User: The target is S-adenosylmethionine decarboxylase proenzyme from Comamonadaceae.

Target sequence: MRGLHLTADLYQCRCEGRWLTDAQQLGQFARQAAEAVGLVVEREMAHVDASGGAMAALLLAGSHVCLHTWPQERGVTVDVCLAHAQDDFSAKARGLMFALVQRFQPEWTEQRSLDRGDGE

Starting minibinder: SITFDDIFDLAEEADASEGEEFDLRYKIFKEAVNVADYSYFSKDEVRVVKFIESLLDSRYEEYLAAQ

Predicted structure:
Amino acid sequence: MRGLHLTADLYQCRCEGRWLTDAQQLGQFARQAAEAVGLVVEREMAHVDASGGAMAALLLAGSHVCLHTWPQERGVTVDVCLAHAQDDFSAKARGLMFALVQRFQPEWTEQRSLDRGDGE
Amino acid sequence: SITFDDIFDLAEEADASEGEEFDLRYKIFKEAVNVADYSYFSKDEVRVVKFIESLLDSRYEEYLAAQ
């Protein structure tokens, strides 16, 4: 097993609107959450897309985190992909996803987990 | 014995709930955190438990203030 990829689609988020439009705030929060679970962030990126959606990304050693919002729909997509080389990457990935999801206060979510490198 | 997975599942169930259900589930989560034997947890698991506990504690304070 080479890593863990967690995804979450968040629906009807009740958070303040700035969390759906302020890409810099998202990137800063994501970095803080990653550091809180013991991850070392190498690069933080933030961008507002043409439709006004906020995008944020973190790059880590062999790993990444991505956030993308749709403010008009109050939706968010979250990706947490941690490489096997991170000690206890499962606990860290799950804790990080928990913090990111909670920030947006979604009314419901669809979450998926994929073990990278597994066959069949 | 209470595992990291047990605590994490309780945290997610609490965070997905509201009102009186949140109040009950938060207390169940806190009990699990309080009685767990952390000698069976990795260093990172303990760190994550403390982190998610702090997040739920903050939400619980907001819940109490809104009563």

All structures and effects on binding here are a model's predictions, presumably reasonable but not measured. What does the binder mutation D15R do?

Reply: Predicted binding is weaker than for the starting design. D15, in binder helix 1, rests against target F98 and Q102 and hydrogen-bonds to Q102. With the longer, oppositely charged arginine, the binder sits differently and R15 meets target M45 and H47.

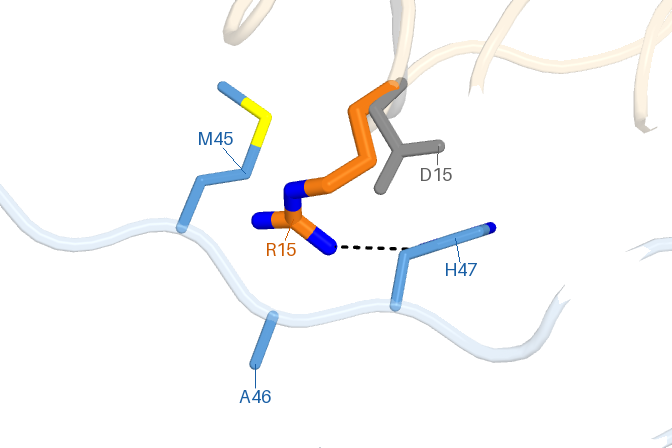
D15R near target M45, A46 and H47 (blue), with the old side chain gray, the new one orange and the old binder overlaid on the new pose. Dashes in these pictures mark polar contacts in a single prediction; the discussion ignores those that don't recur across predictions.

User: What about D15Y?

Reply: Predicted affinity falls. Tyrosine still touches target F98 and Q102 but loses the hydrogen bond, which suggests that contact alone does not replace aspartate's polar interaction.

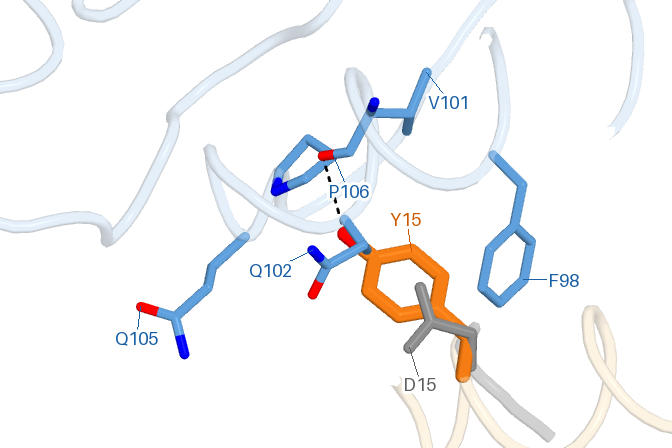
D15Y with target F98, V101, Q102, Q105 and P106.

User: How does I52W in helix 3 fare?

Reply: The predicted effect is negative. I52 contacts target F98, and tryptophan also reaches R94 and G95. Nearby contacts shift: binder F4 gains target R94, binder F8 loses F98, and binder V48 trades A91 for G95. The bulky ring may crowd its neighbors.

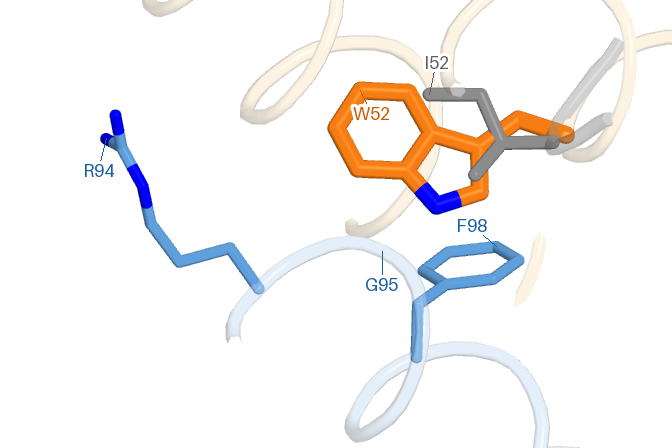
I52W with target R94, G95 and F98.

User: And D5M in helix 1?

Reply: It is predicted to destabilize the complex. D5 forms a salt bridge with target R94. Methionine lies against that arginine but is neutral, so the lost charge pairing is the likely cost.

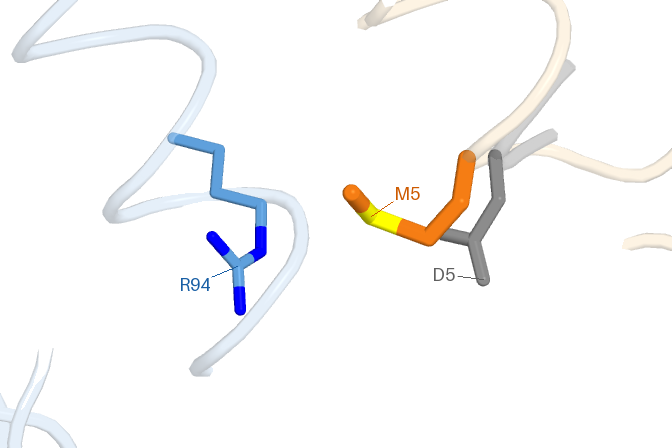
D5M beside target R94.

User: What happens with D44P?

Reply: Predicted binding is much weaker. D44, in helix 3, touches target D88 and forms a salt bridge with K92. Proline removes the charge and may disturb the helix, and the variant cannot be placed reliably on the target.

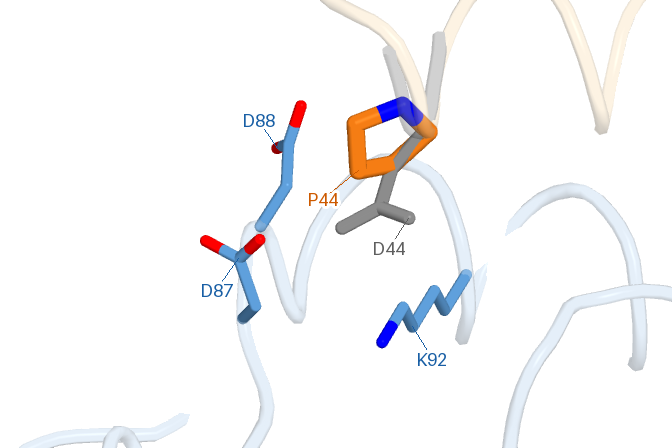
D44P with target D87, D88 and K92.

User: What does E18S do?

Reply: Predicted affinity falls sharply. E18 reaches from a binder loop to form a salt bridge with target R14. Serine is short and uncharged, and the binding arrangement becomes uncertain, suggesting that this pair anchors the loop.

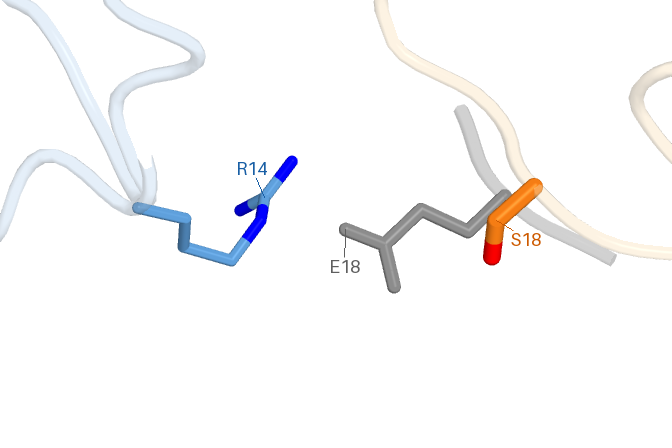
E18S beside target R14.

User: How about L55K in helix 3?

Reply: Predicted binding is much stronger, making this the best design so far. L55 sits against target F98 and A99, whereas lysine only grazes those two, F29 and Q102. A flexible chain with a charged tip may suit a partly exposed position, though such light contacts do not explain the size of the gain.

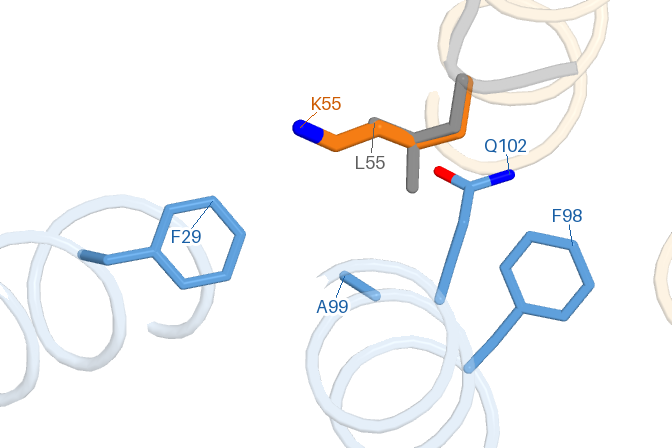
L55K with target F29, F98, A99 and Q102.

User: With L55K kept, what does I52K do?

Reply: It is predicted to be very damaging. I52 provides a nonpolar contact with target F98, and with lysine no dependable binding mode emerges. Together with I52W, this suggests that the site suits a moderately sized hydrophobic residue.

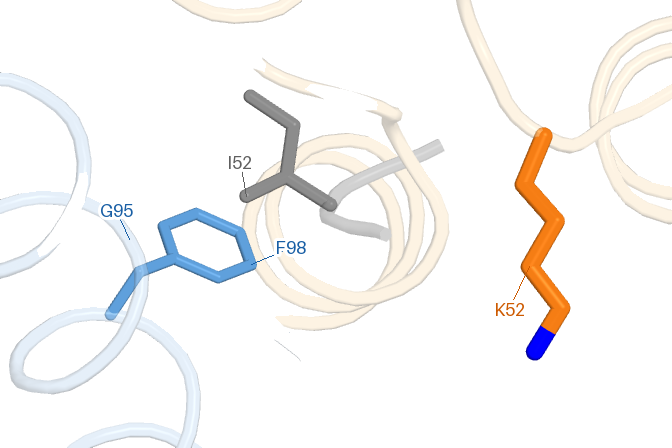
I52K with target G95 and F98, the variant superimposed on the earlier pose.

User: And D15R, now alongside L55K?

Reply: The predicted effect is strongly negative. Again the binder changes position, exchanging D15's contacts with target F98 and Q102, including the hydrogen bond, for R15's contacts with target M45 and H47.

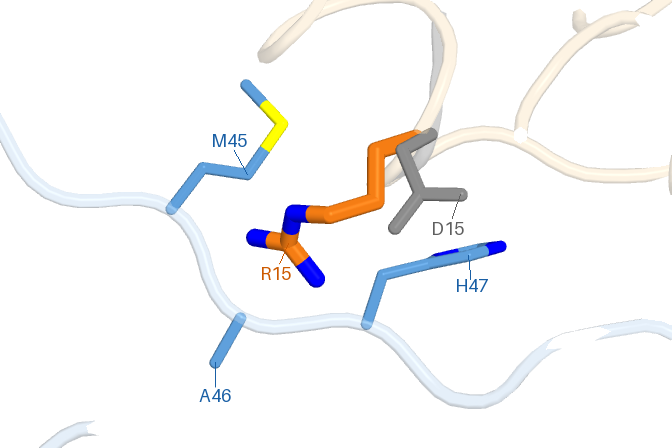
D15R with target M45, A46 and H47, the old binder overlaid on the new pose.

User: What about L24K in helix 2?

Reply: Predicted affinity rises, so L24K joins L55K in the best design so far. Neither residue at position 24 contacts the target consistently, so the interface offers no explanation. Lysine might simply suit the binder's surface better.

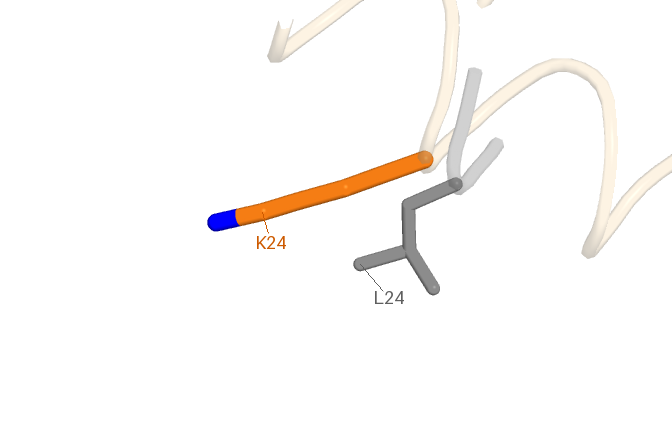
L24K, with no target residue near enough to draw.

User: What does E62A in helix 3 do?

Reply: It is predicted to destabilize the complex greatly. Neither glutamate nor alanine keeps a contact with the target, leaving the loss unexplained. An effect on the binder's own fold or charge balance is possible.

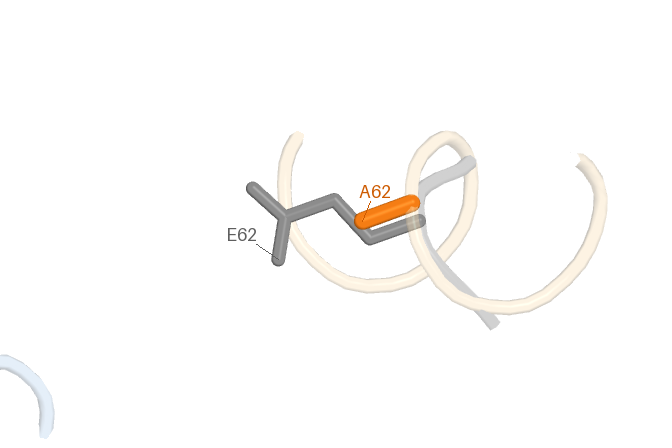
E62A, with no target residue within drawing range.

User: How does R47K fare?

Reply: Predicted binding is far weaker. In the best design so far, R47 in helix 3 hydrogen-bonds to the backbone of target E35 and A36 and lies against V37 and G38. Lysine keeps the charge but only brushes A36, V37 and G38. Arginine's broad tip, with several hydrogen-bond donors, is probably what matters.

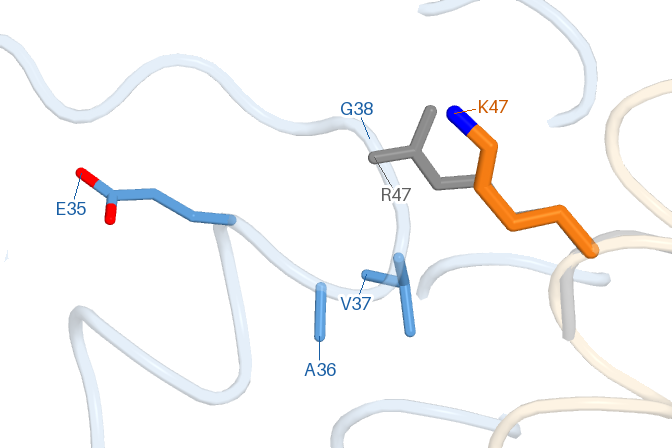
R47K with target E35, A36, V37 and G38.

User: What happens with D44A?

Reply: Predicted affinity falls steeply. Alanine still touches target D88 and K92, and it removes a negative charge close to D88, but the salt bridge to K92 is gone. That attraction apparently outweighs the repulsion.

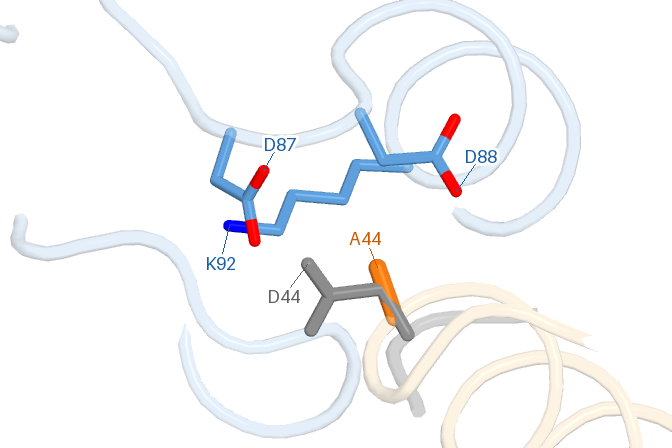
D44A with target D87, D88 and K92.

User: And S54K in helix 3?

Reply: It is predicted to be tolerated, with binding about unchanged. Neither serine nor lysine has a lasting contact with the target. The mutation is not carried forward.

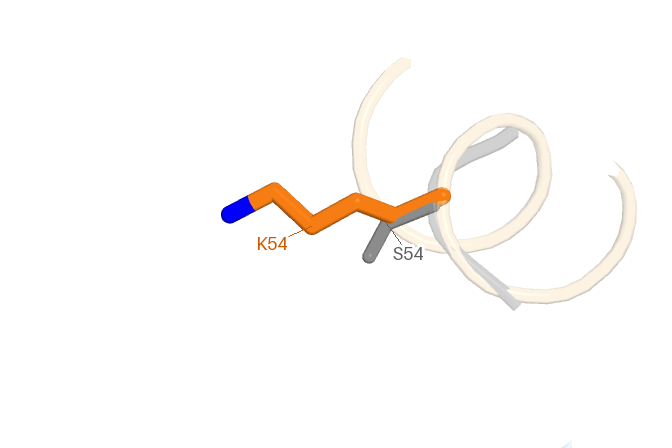
S54K, with no target residue close enough to show.

User: What does D15I do?

Reply: The predicted effect is strongly negative. Isoleucine's side chain cannot hydrogen-bond to target Q102, and in an altered pose it contacts M45 and H47 instead of F98 and Q102. Arginine, tyrosine and isoleucine all lose this bond, a plausible shared cause.

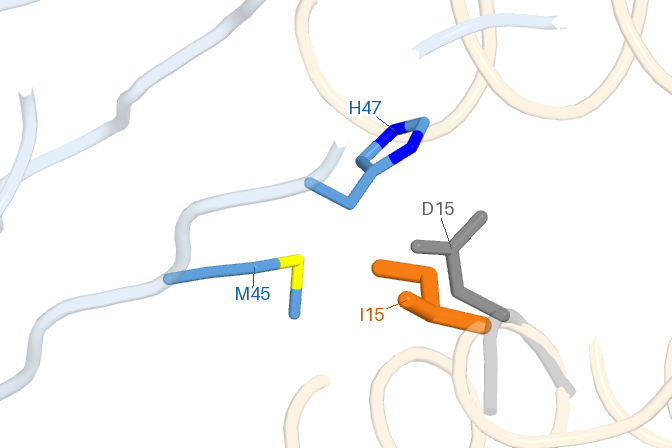
D15I with target M45 and H47, the old binder overlaid on the new pose.

User: How about A11P?

Reply: Predicted binding is much weaker. A11, in helix 1, nestles against target F98, while the proline variant has no trustworthy placement. Proline lacks the backbone hydrogen-bond donor a helix needs, so it probably distorts this stretch.

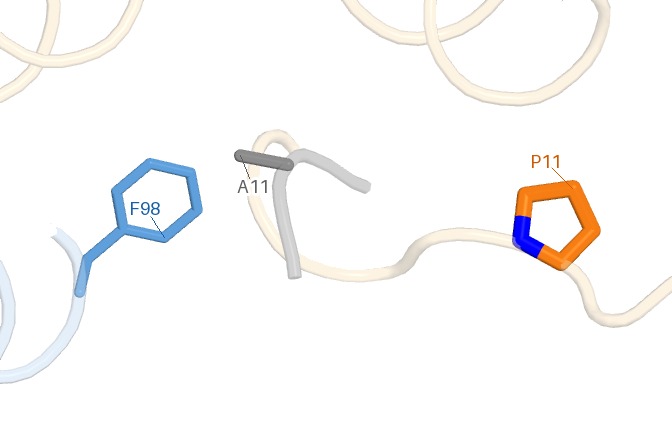
A11P with target F98, the variant superimposed on the earlier pose.

User: And D44L?

Reply: It is predicted to be highly damaging. Leucine cannot reproduce D44's salt bridge to target K92, and where the binder sits becomes unclear. Proline, alanine and leucine differ widely in shape, which points to the missing carboxylate as the common problem.

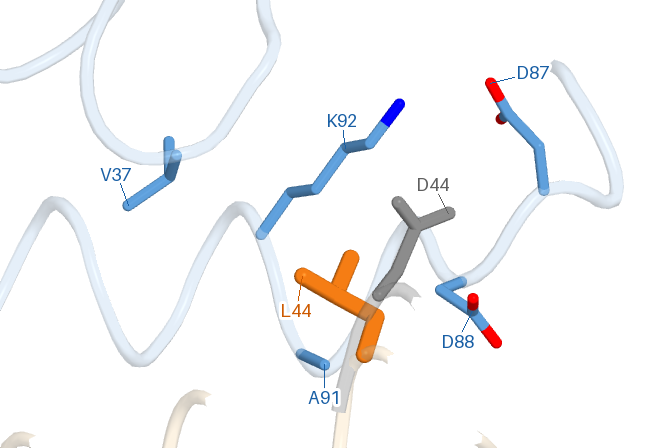
D44L with target V37, D87, D88, A91 and K92.

User: What does F8I in helix 1 do?

Reply: It is predicted to stabilize the complex and is kept. F8 contacts target R94, G95 and F98, while the smaller isoleucine touches only R94. Binder E12 leaves target F98 to form a salt bridge with R94, binder E45 no longer sits near the like-charged target D88, and binder V48 loses target A91. Better charge pairing may outweigh the reduced packing.

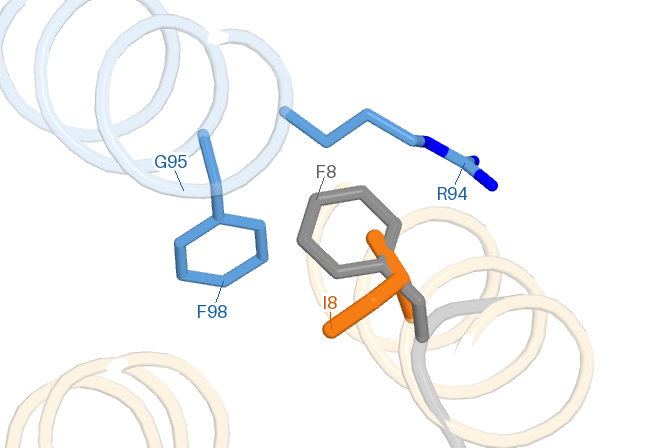
F8I with target R94, G95 and F98.

User: Which design is best overall, and what does this target want from a binder?

Reply: The best design carries F8I, L24K and L55K, and its predicted binding is much stronger than the starting design's.

Final sequence: SITFDDIIDLAEEADASEGEEFDKRYKIFKEAVNVADYSYFSKDEVRVVKFIESKLDSRYEEYLAAQ

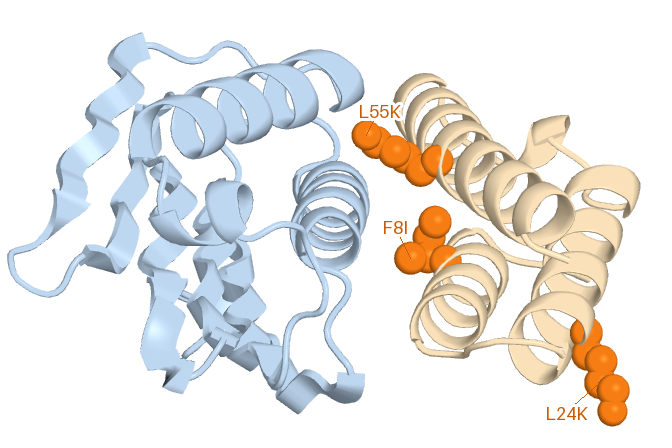
The final complex, with the target pale blue, the binder pale orange and the side chains changed by F8I, L24K and L55K as orange spheres.

The predictions favor a nonpolar center surrounded by specific polar contacts. Binder A11, I52 and L56 gather around target F98. Binder F51 covers target A33, A36, V37 and A99, while binder V48 and F4 meet target V37 and A91, respectively. Of these, only positions 11 and 52 are probed by mutation.

Around that center, they favor acidic binder residues: D15 for target Q102, E18 for R14, D44 for K92, and D5, D9 and E12 for R94. Binder position 47 is best served by arginine, which bonds to the target backbone. Isoleucine is preferred to phenylalanine at 8, and lysine to leucine at 24 and 55.

The predictions argue against replacing the acids at 5, 15, 18 and 44, putting proline at 11 or 44, or placing a bulky ring or a positive charge at 52. They also favor keeping E62, even though it has no consistent contact with the target.